Researcher: The target is a TPM domain-containing protein from Alphaproteobacteria: MPARCVAIAPLLLAACSLQSAATPVAQRPDGPVLDEADVFAPEAEAALDQDLTEYWRTSGVALVVFTDASLGGESIEHVANETFNEWGIGDETTKCGLLVLVAPAERTVRIEVGLGLEGDVSDVRAKRIIENAMIPLYRAGDIAGGTLAGVEELKRAAPNPPQCREGAPRDPA

The starting design is a 67-residue minibinder: QDEDDEGRNSRASRVFEINSRAGSREWLEGLLARAKATLPSASPSARLRREAAIRLIEARMREHGFI

This is the structural model for those sequences.
């Protein structure tokens, strides 16, 4: 039986070319706010960063705000899920993480909720926060205000959840 | 249609519209200006994302007849 000579498949090279360059996941920020869409004035961004850092210290809830410059053709659900997992939002034990993802160019918003907070921020509650607190301000062109309103409603939904306390920072015992 | 609408579906996402054509123009112009201004200082991965954002914003402005 003649051995088949290697037919170099040009399609493999073309397939590699066709699959190049998905937009990478945004790099995790040092703090709770990544304003890639540059939606906040610098002082407002710093104030939000400080507020969410304090919320984390007192409650153990990691609430992250991400304004994405572009979803890169992906759905907001996919980007939010990937970002939530890649950044490790929330303590790995308590799973008390929240992500507010806003994509102003696509005009879409999402709240992602960690498993430890599903009792405090249900899908129904997250939807109502978006529809009642955030969307009216976005429709008026106030993206910073709508995002801040959503953050405040999330903090009201989970002001000091006891299941999240062990994820909060503390001094050595 | 999502078959999970009845049981459990993430409904924590919404697409929204700006209330007016003038507001939509201002929104997109503001995003474009900020993306271009921050592009030179972006990290390599942030630069790729910002360039994609600029292309999308310009495409939406053309769609609306703003450019």
């Amino acid at each position: 039986m003649p051995a088949r000579c290697v037919a170099i498949a040009p399609l493999l090279l073309a397939a590699c070319s066709l699959q190049s360059a998905a937009t990478p996941v945004a790099q995790r920020p040092d703090g709770p706010v990544l304003d890639e869409a540059d939606v906040f004035a610098p002082e407002a961004e710093a104030a939000l960063d400080q507020d969410l850092t304090e919320y984390w210290r007192t409650s153990g809830v990691a609430l992250v705000v991400f304004t994405d410059a572009s979803l890169g053709g992906e759905s907001i659900e996919h980007v939010a899920n990937e970002t939530f997992n890649e950044w490790g939002i929330g303590d790995e034990t308590t799973k008390c993480g929240l992500l507010v993802l806003v994509a102003p160019a696509e005009r879409t918003v999402r709240i992602e909720v960690g498993l430890g907070l599903e009792g405090d921020v249900s899908d129904v509650r997250a939807k109502r926060i978006i529809e009642n607190a955030m969307i009216p301000l976005y429709r008026a062109g106030d993206i910073a205000g709508g995002t801040l309103a959503g953050v405040e409603e999330l903090k009201r939904a989970a002001p000091n959840p006891p299941q999240c306390r062990e994820g909060a920072p503390r001094d050595p015992a | 249609q999502d078959e999970d609408d009845e049981g459990r579906n993430s409904r924590a996402s919404r697409v929204f519209e700006i209330n007016s054509r003038a507001g939509s123009r201002e929104w997109l112009e503001g995003l474009l200006a900020r993306a271009k201004a921050t592009l030179p200082s972006a990290s390599p991965s942030a630069r790729l994302r910002r360039e994609a954002a600029i292309r999308l914003i310009e495409a939406r402005m053309r769609e609306h007849g703003f450019i």

How does it sit?

Modeller: All structures and binding outcomes here are computed, not measured. The binder's short strand and flanking loops pair with the backbone of target Arg107, Val109 and Ile111. Binder Trp27 lies against target Pro104, Gly141 and Ile143, while binder Arg49 forms salt bridges with target Glu36 and Asp68.

Researcher: Taking that as the current lead, would the binder substitutions Phe16Asp and Trp27Ser hurt its grip?

Modeller: Yes, predicted binding weakens, and no reliable pose emerges. Phe16 normally rests against target Ile135 and Tyr138, so removing both aromatic side chains probably sacrifices hydrophobic packing.

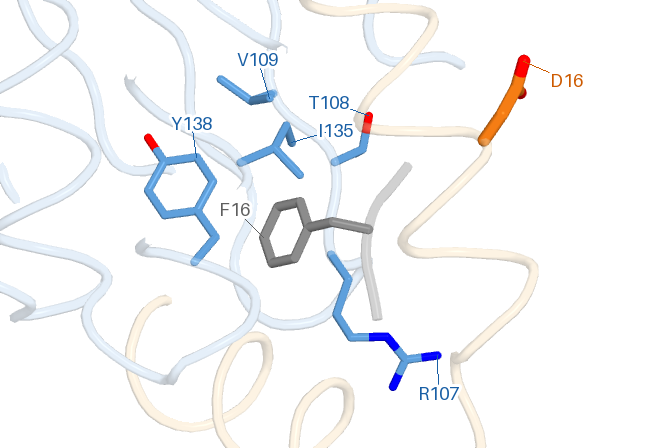
Phe16Asp laid onto the earlier pose near target Ile135 and Tyr138, with the old side chain gray, the new one orange and target residues blue. Each close-up shows one of several predicted models, with close polar atoms joined by dashes; the discussion ignores those that don't recur across predictions.

Researcher: Are Ser24Leu and Arg50Lys predicted to strengthen or weaken binding?

Modeller: To strengthen it greatly, making this candidate the current lead. On the second helix, Leu24 reaches target Arg107, where serine has no stable contact. On the third, Lys50 keeps the hydrogen bond to target Glu36's backbone and adds a salt bridge to Asp38. Either could contribute.

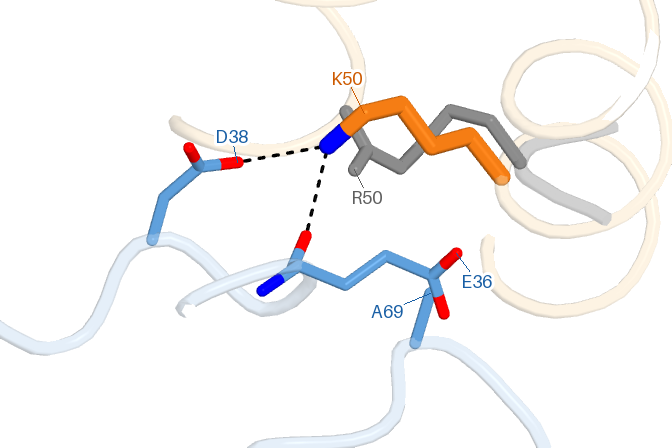
Arg50Lys with target Glu36, Asp38 and Ala69.

Researcher: Predict the consequence of Arg49Glu for target engagement.

Modeller: Probably much weaker engagement. The model cannot place this candidate confidently, but target Glu36 and Asp68, which pair with arginine, would likely repel glutamate.

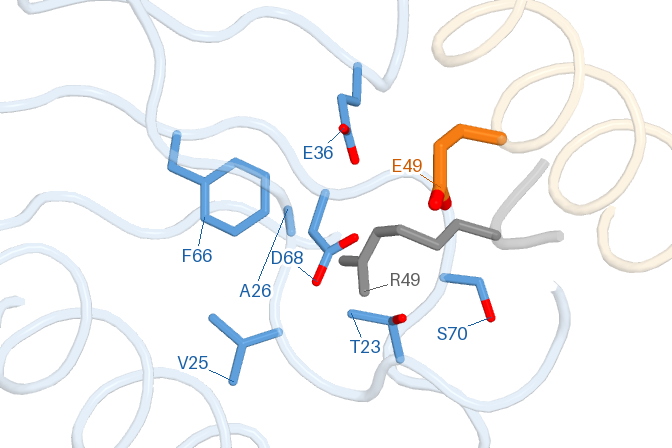
Arg49Glu with target Glu36 and Asp68.

Researcher: What do Glu6Arg, Arg49Tyr and Lys50Val do to affinity?

Modeller: They sharply reduce predicted affinity, leaving the pose uncertain. Binder Glu6 has no regular partner, whereas Arg49 and Lys50 both pair with target acids, so losing their charges is the likelier cause.

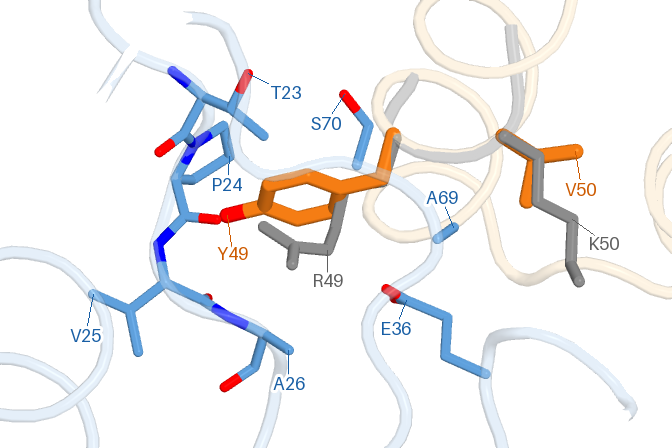
Arg49Tyr and Lys50Val laid onto the earlier pose near target Pro24 and Glu36.

Researcher: Would Trp27Ile hurt the binder's grip?

Modeller: Yes, severely, in the prediction. Tryptophan hydrogen-bonds to target Pro104's backbone and spans Tyr138, Gly141 and Ile143. Isoleucine retains only the Gly141 contact, suggesting this site suits a broad ring with a hydrogen-bond donor.

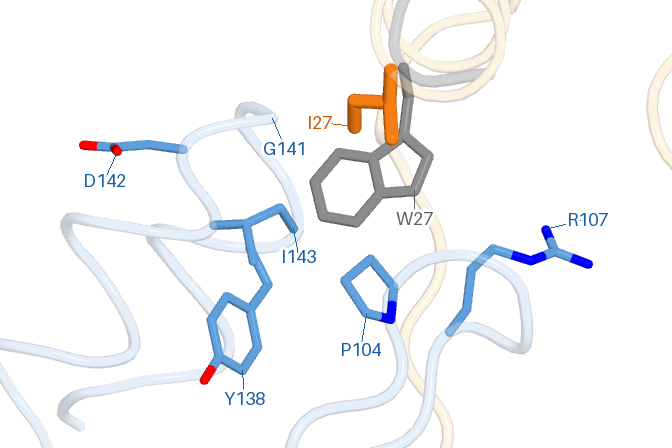
Trp27Ile with target Pro104, Tyr138, Gly141 and Ile143.

Researcher: Is Arg14Glu predicted to strengthen or weaken binding?

Modeller: Neither; predicted binding stays about the same, and the current lead stands. A salt bridge with target Glu131 becomes a pairing of like charges, but backbone bonds to Thr108 and Val109 persist, and contact with Ile135 appears. This strand position may depend more on backbone than charge.

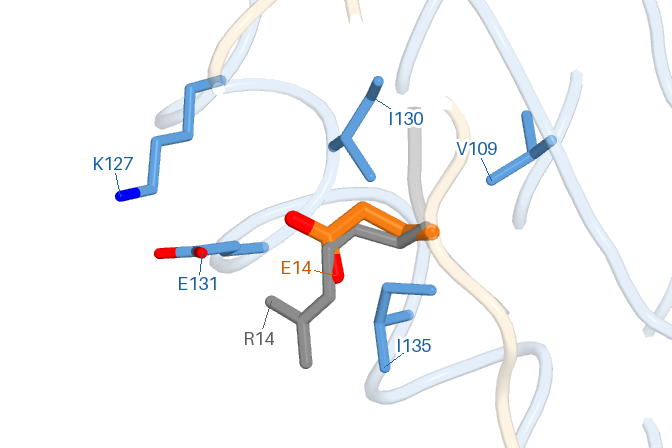
Arg14Glu with target Val109, Glu131 and Ile135.

Researcher: Predict the consequence of Arg49Gln with Arg60His.

Modeller: Probably far weaker engagement, with no dependable pose. Histidine could ease repulsion from target Arg107, but neutral glutamine cannot reproduce binder Arg49's salt bridges, which may matter more.

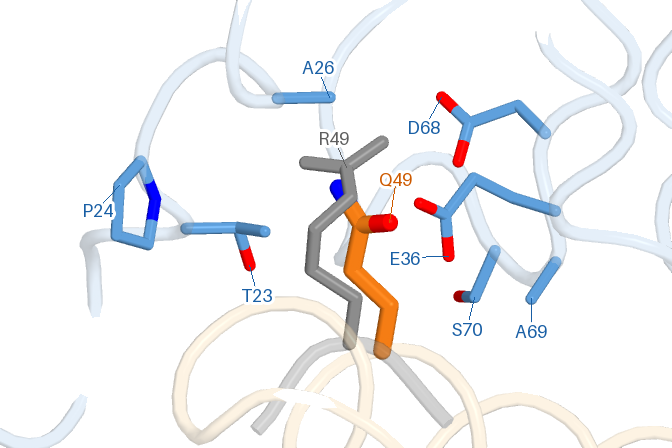
Arg49Gln with target Pro24, Glu36 and Asp68.

Researcher: What do Val15Lys, Asn19Asp and Arg34Lys do to affinity?

Modeller: They raise predicted affinity, and this becomes the current lead. Lys15 hydrogen-bonds to target Glu106's backbone, whereas valine only grazes the target. Loop residue Asp19 exchanges some hydrogen bonding with target Arg139 for a salt bridge, and Lys34 preserves the contacts with target Asp38. Their contributions cannot be separated.

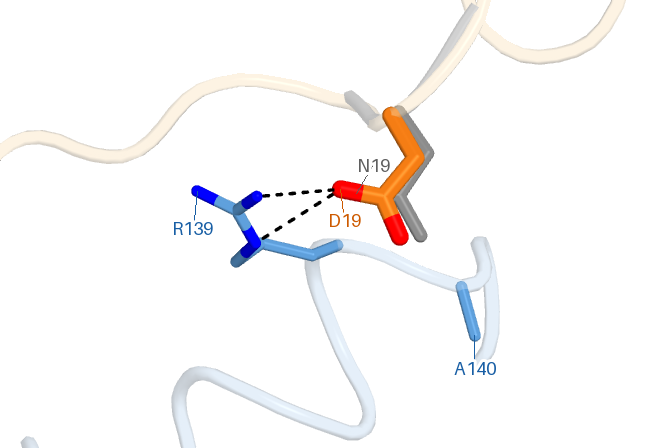
Asn19Asp with target Arg139 and Ala140.

Researcher: Would Ile18Phe, Lys34Met and Ile57Glu hurt the grip?

Modeller: Yes, modelled binding falls steeply, and the placement is unreliable. The original residues touch target Arg107, Asp38 and Ala105, respectively. Putting a charge against that alanine could be costly, though any of the three substitutions might be responsible.

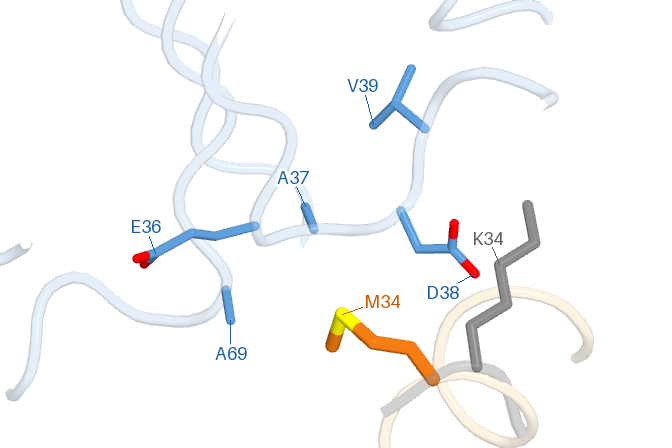
Lys34Met with target Ala37, Asp38 and Val39.

Researcher: Should Leu56Arg strengthen or weaken binding?

Modeller: It is predicted to weaken it greatly. Arginine gains a salt bridge with target Glu106 but gives up leucine's packing against Ala105 and Glu106. Binder Asp19 also loses its backbone bond to target Arg139. The new charge pair apparently cannot compensate.

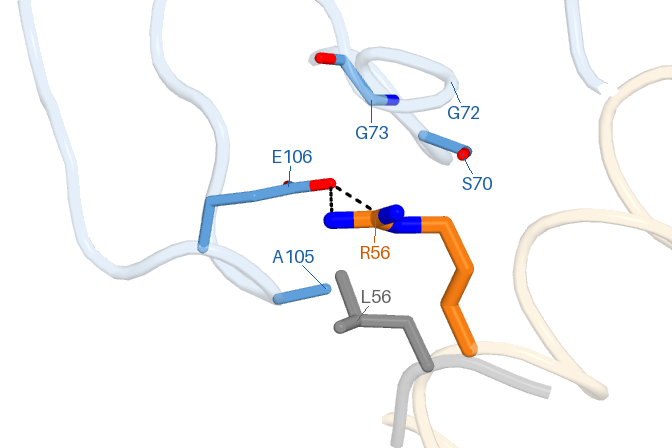
Leu56Arg with target Ala105 and Glu106.

Researcher: Predict the consequence of Arg49Val.

Modeller: Probably much weaker engagement. Valine merely brushes target Asp68, Ala69 and Ser70. It seems to lack both the reach and the charge that let arginine join target Pro24, Glu36 and Asp68.

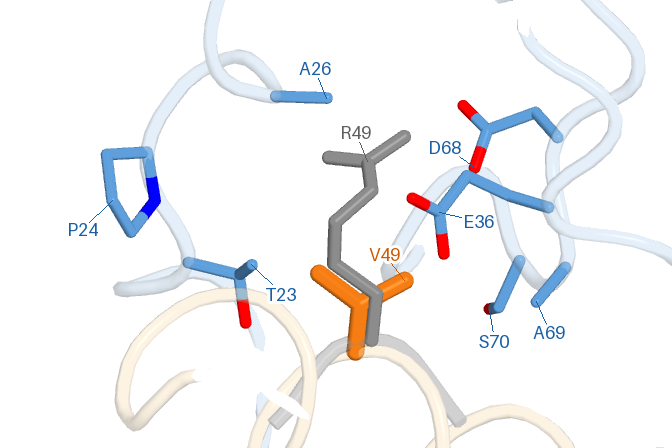
Arg49Val with target Glu36, Asp68, Ala69 and Ser70.

Researcher: What do Arg14Pro, Glu17His and Arg55Ala do to affinity?

Modeller: They reduce computed affinity substantially. Proline has no amide hydrogen, which may explain the lost backbone bonds to target Thr108, Val109 and, further along, Ile111. His17 also forfeits a salt bridge with target Arg107, while binder position 55 has no lasting contact either way.

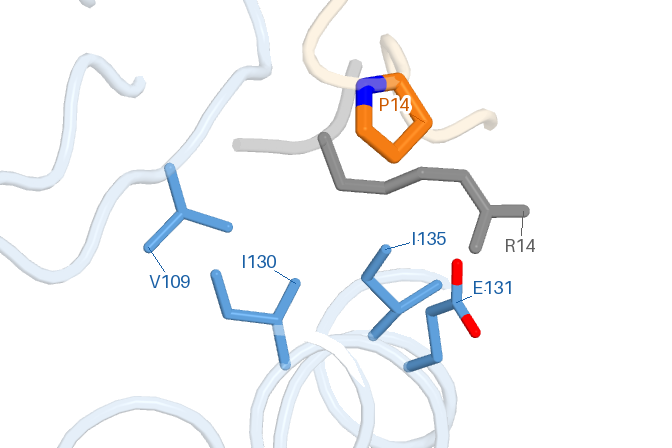
Arg14Pro with target Val109, Ile130 and Glu131.

Researcher: Would Ser13His with Arg49Tyr hurt the grip?

Modeller: Yes, binding is expected to be far weaker, and no trustworthy pose emerges. Replacing binder Arg49 removes the charge facing the target's acids, and histidine may not fit where serine hydrogen-bonds to target Glu77.

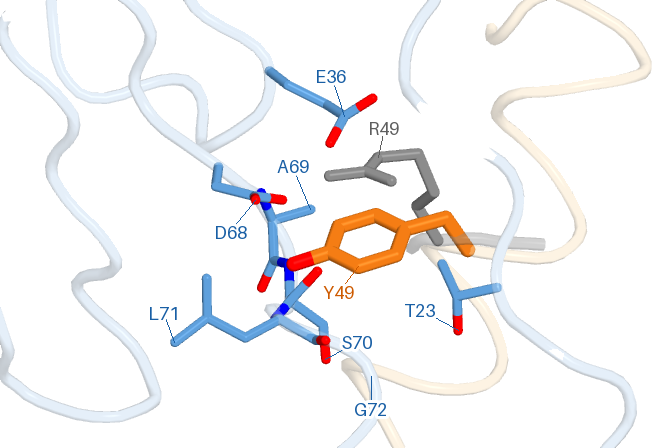
Arg49Tyr laid onto the earlier pose near target Glu36 and Asp68.

Researcher: Are Arg49Pro and Leu56Met predicted to strengthen or weaken binding?

Modeller: To weaken it greatly. Met56 still meets target Glu106, trading Ala105 for Ser70, but Pro49 only skims target Ala69. Besides losing arginine's salt bridges, proline may strain the binder's third helix.

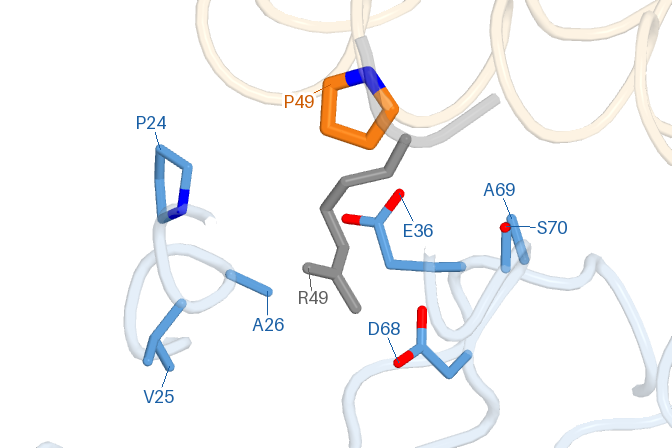
Arg49Pro with target Glu36, Asp68 and Ala69.

Researcher: Predict the consequence of Arg60Asp.

Modeller: Probably stronger engagement, so this candidate becomes the current lead. Arginine at this third-helix position has no consistent partner, whereas aspartate forms a salt bridge with target Arg107. Complementary charge plausibly explains the gain.

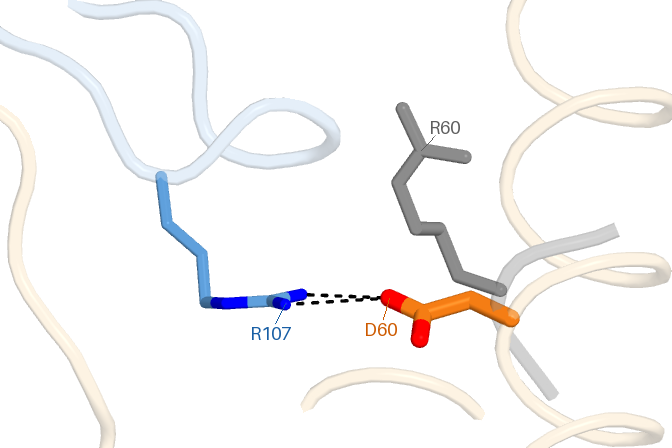
Arg60Asp with target Arg107.

Researcher: What do Glu17Trp and Leu31Tyr do to affinity?

Modeller: They lower predicted affinity sharply. Binder position 17 stays peripheral, while Tyr31 keeps leucine's contact with target Pro104 and adds Ala37, Ala105 and a hydrogen bond to Ala69. However, binder Ile18 and Leu24 both lose target Arg107, so the extra bulk may disturb nearby packing.

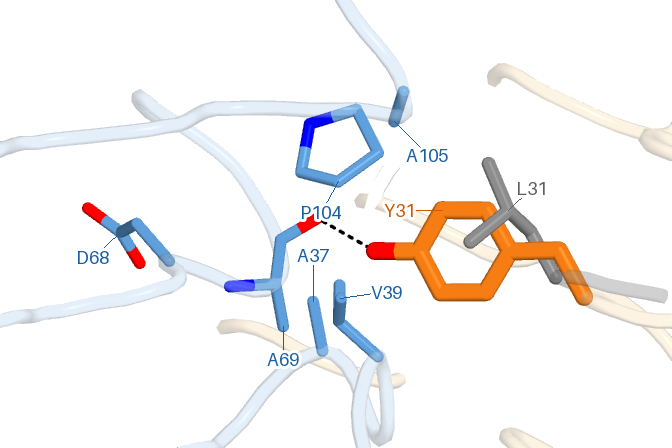
Leu31Tyr with target Ala37, Ala69, Pro104 and Ala105.

Researcher: Would Ala12Ser, Leu28Arg and Leu48Val hurt the grip?

Modeller: Yes, predicted binding is much weaker. Ser12 keeps the backbone bond to target Ile111, and Val48 still touches target Pro24. Arg28 replaces a glancing contact with positive charge beside target Arg107, and binder Trp27 loses target Tyr138. Repulsion is a plausible cause, though not isolated here.

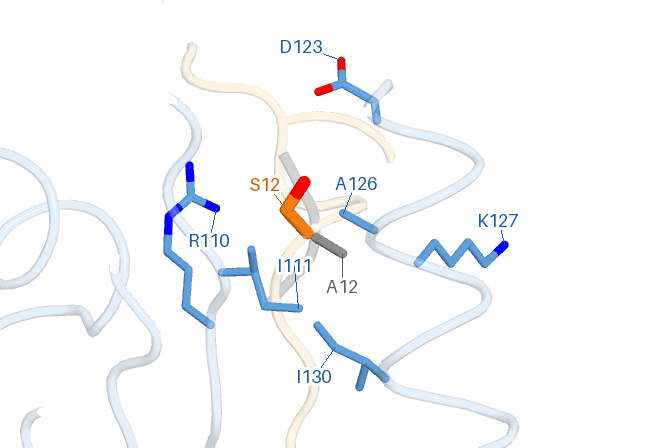
Ala12Ser with target Arg110, Ile111 and Ala126.

Researcher: Should Arg14Leu, Ile18Gln and Trp27Leu strengthen or weaken binding?

Modeller: They are predicted to weaken it. Leu14 maintains strand pairing, and Gln18 swaps packing against target Arg107 for hydrogen bonds to Tyr138 and Gly141. Leu27 loses tryptophan's contacts with target Pro104, Tyr138 and Gly141, a likely cost given the Trp27Ile result.

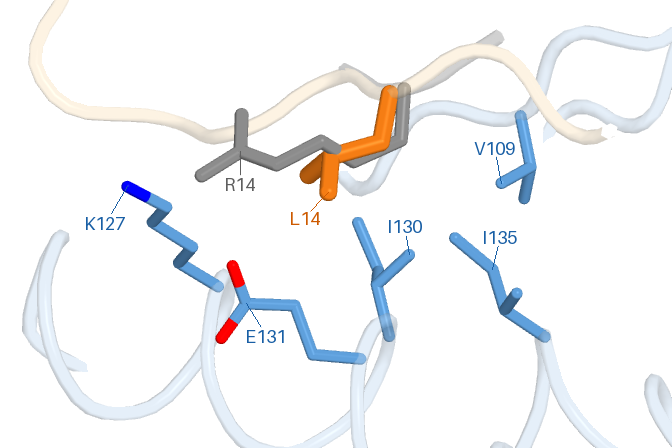
Arg14Leu with target Ile130, Glu131 and Ile135.

Researcher: Predict the consequence of Arg14Gln, Phe16Tyr and Ala46Lys.

Modeller: Probably weaker engagement. Gln14 loses the salt bridge to target Glu131, while Tyr16 retains most of phenylalanine's contacts. Lys46 pairs with target Glu36, which alanine scarcely reaches, and binder Arg49 loses that partner, suggesting the two compete.

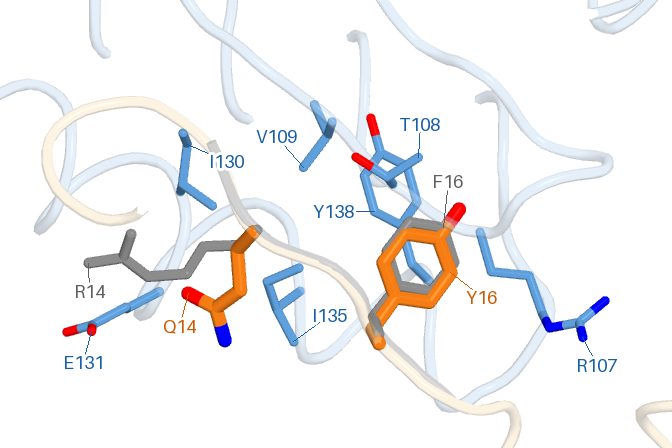
Phe16Tyr and Arg14Gln with target Arg107, Glu131, Ile135 and Tyr138.

Researcher: Which candidate is best overall?

Modeller: The one carrying Val15Lys, Asn19Asp, Ser24Leu, Arg34Lys, Arg50Lys and Arg60Asp. Its interface is confidently modelled, and its predicted binding is far better than the starting design's: QDEDDEGRNSRASRKFEIDSRAGLREWLEGLLAKAKATLPSASPSARLRKEAAIRLIEADMREHGFI

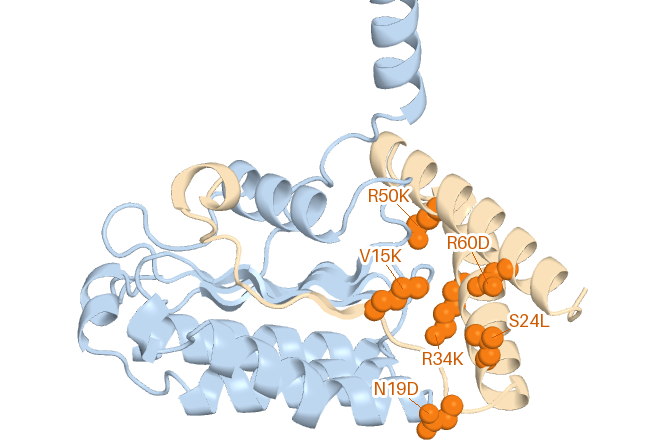
The whole final complex, with the target pale blue, the binder pale orange and side chains that differ from the start as orange spheres.

Researcher: What does this target want from a binder?

Modeller: The predictions favor three binder anchors, each supported by single substitutions: Arg49 reaching target Glu36 and Asp68, Trp27 covering the patch around target Pro104, and Leu56 against target Ala105 and Glu106. They also favor an acid at binder position 60, facing target Arg107.

Combined substitutions give less direct support to an aromatic ring at binder position 16, leucine at 24, lysines at 15 and 50, and aspartate at 19. The strand should keep its backbone pairing, although position 14 tolerates charge reversal.

The predictions argue against replacing the anchors and, more tentatively, against proline in the strand, extra bulk at binder positions 17 and 31, positive charge at 28, or a neighbour that competes for Arg49's partners.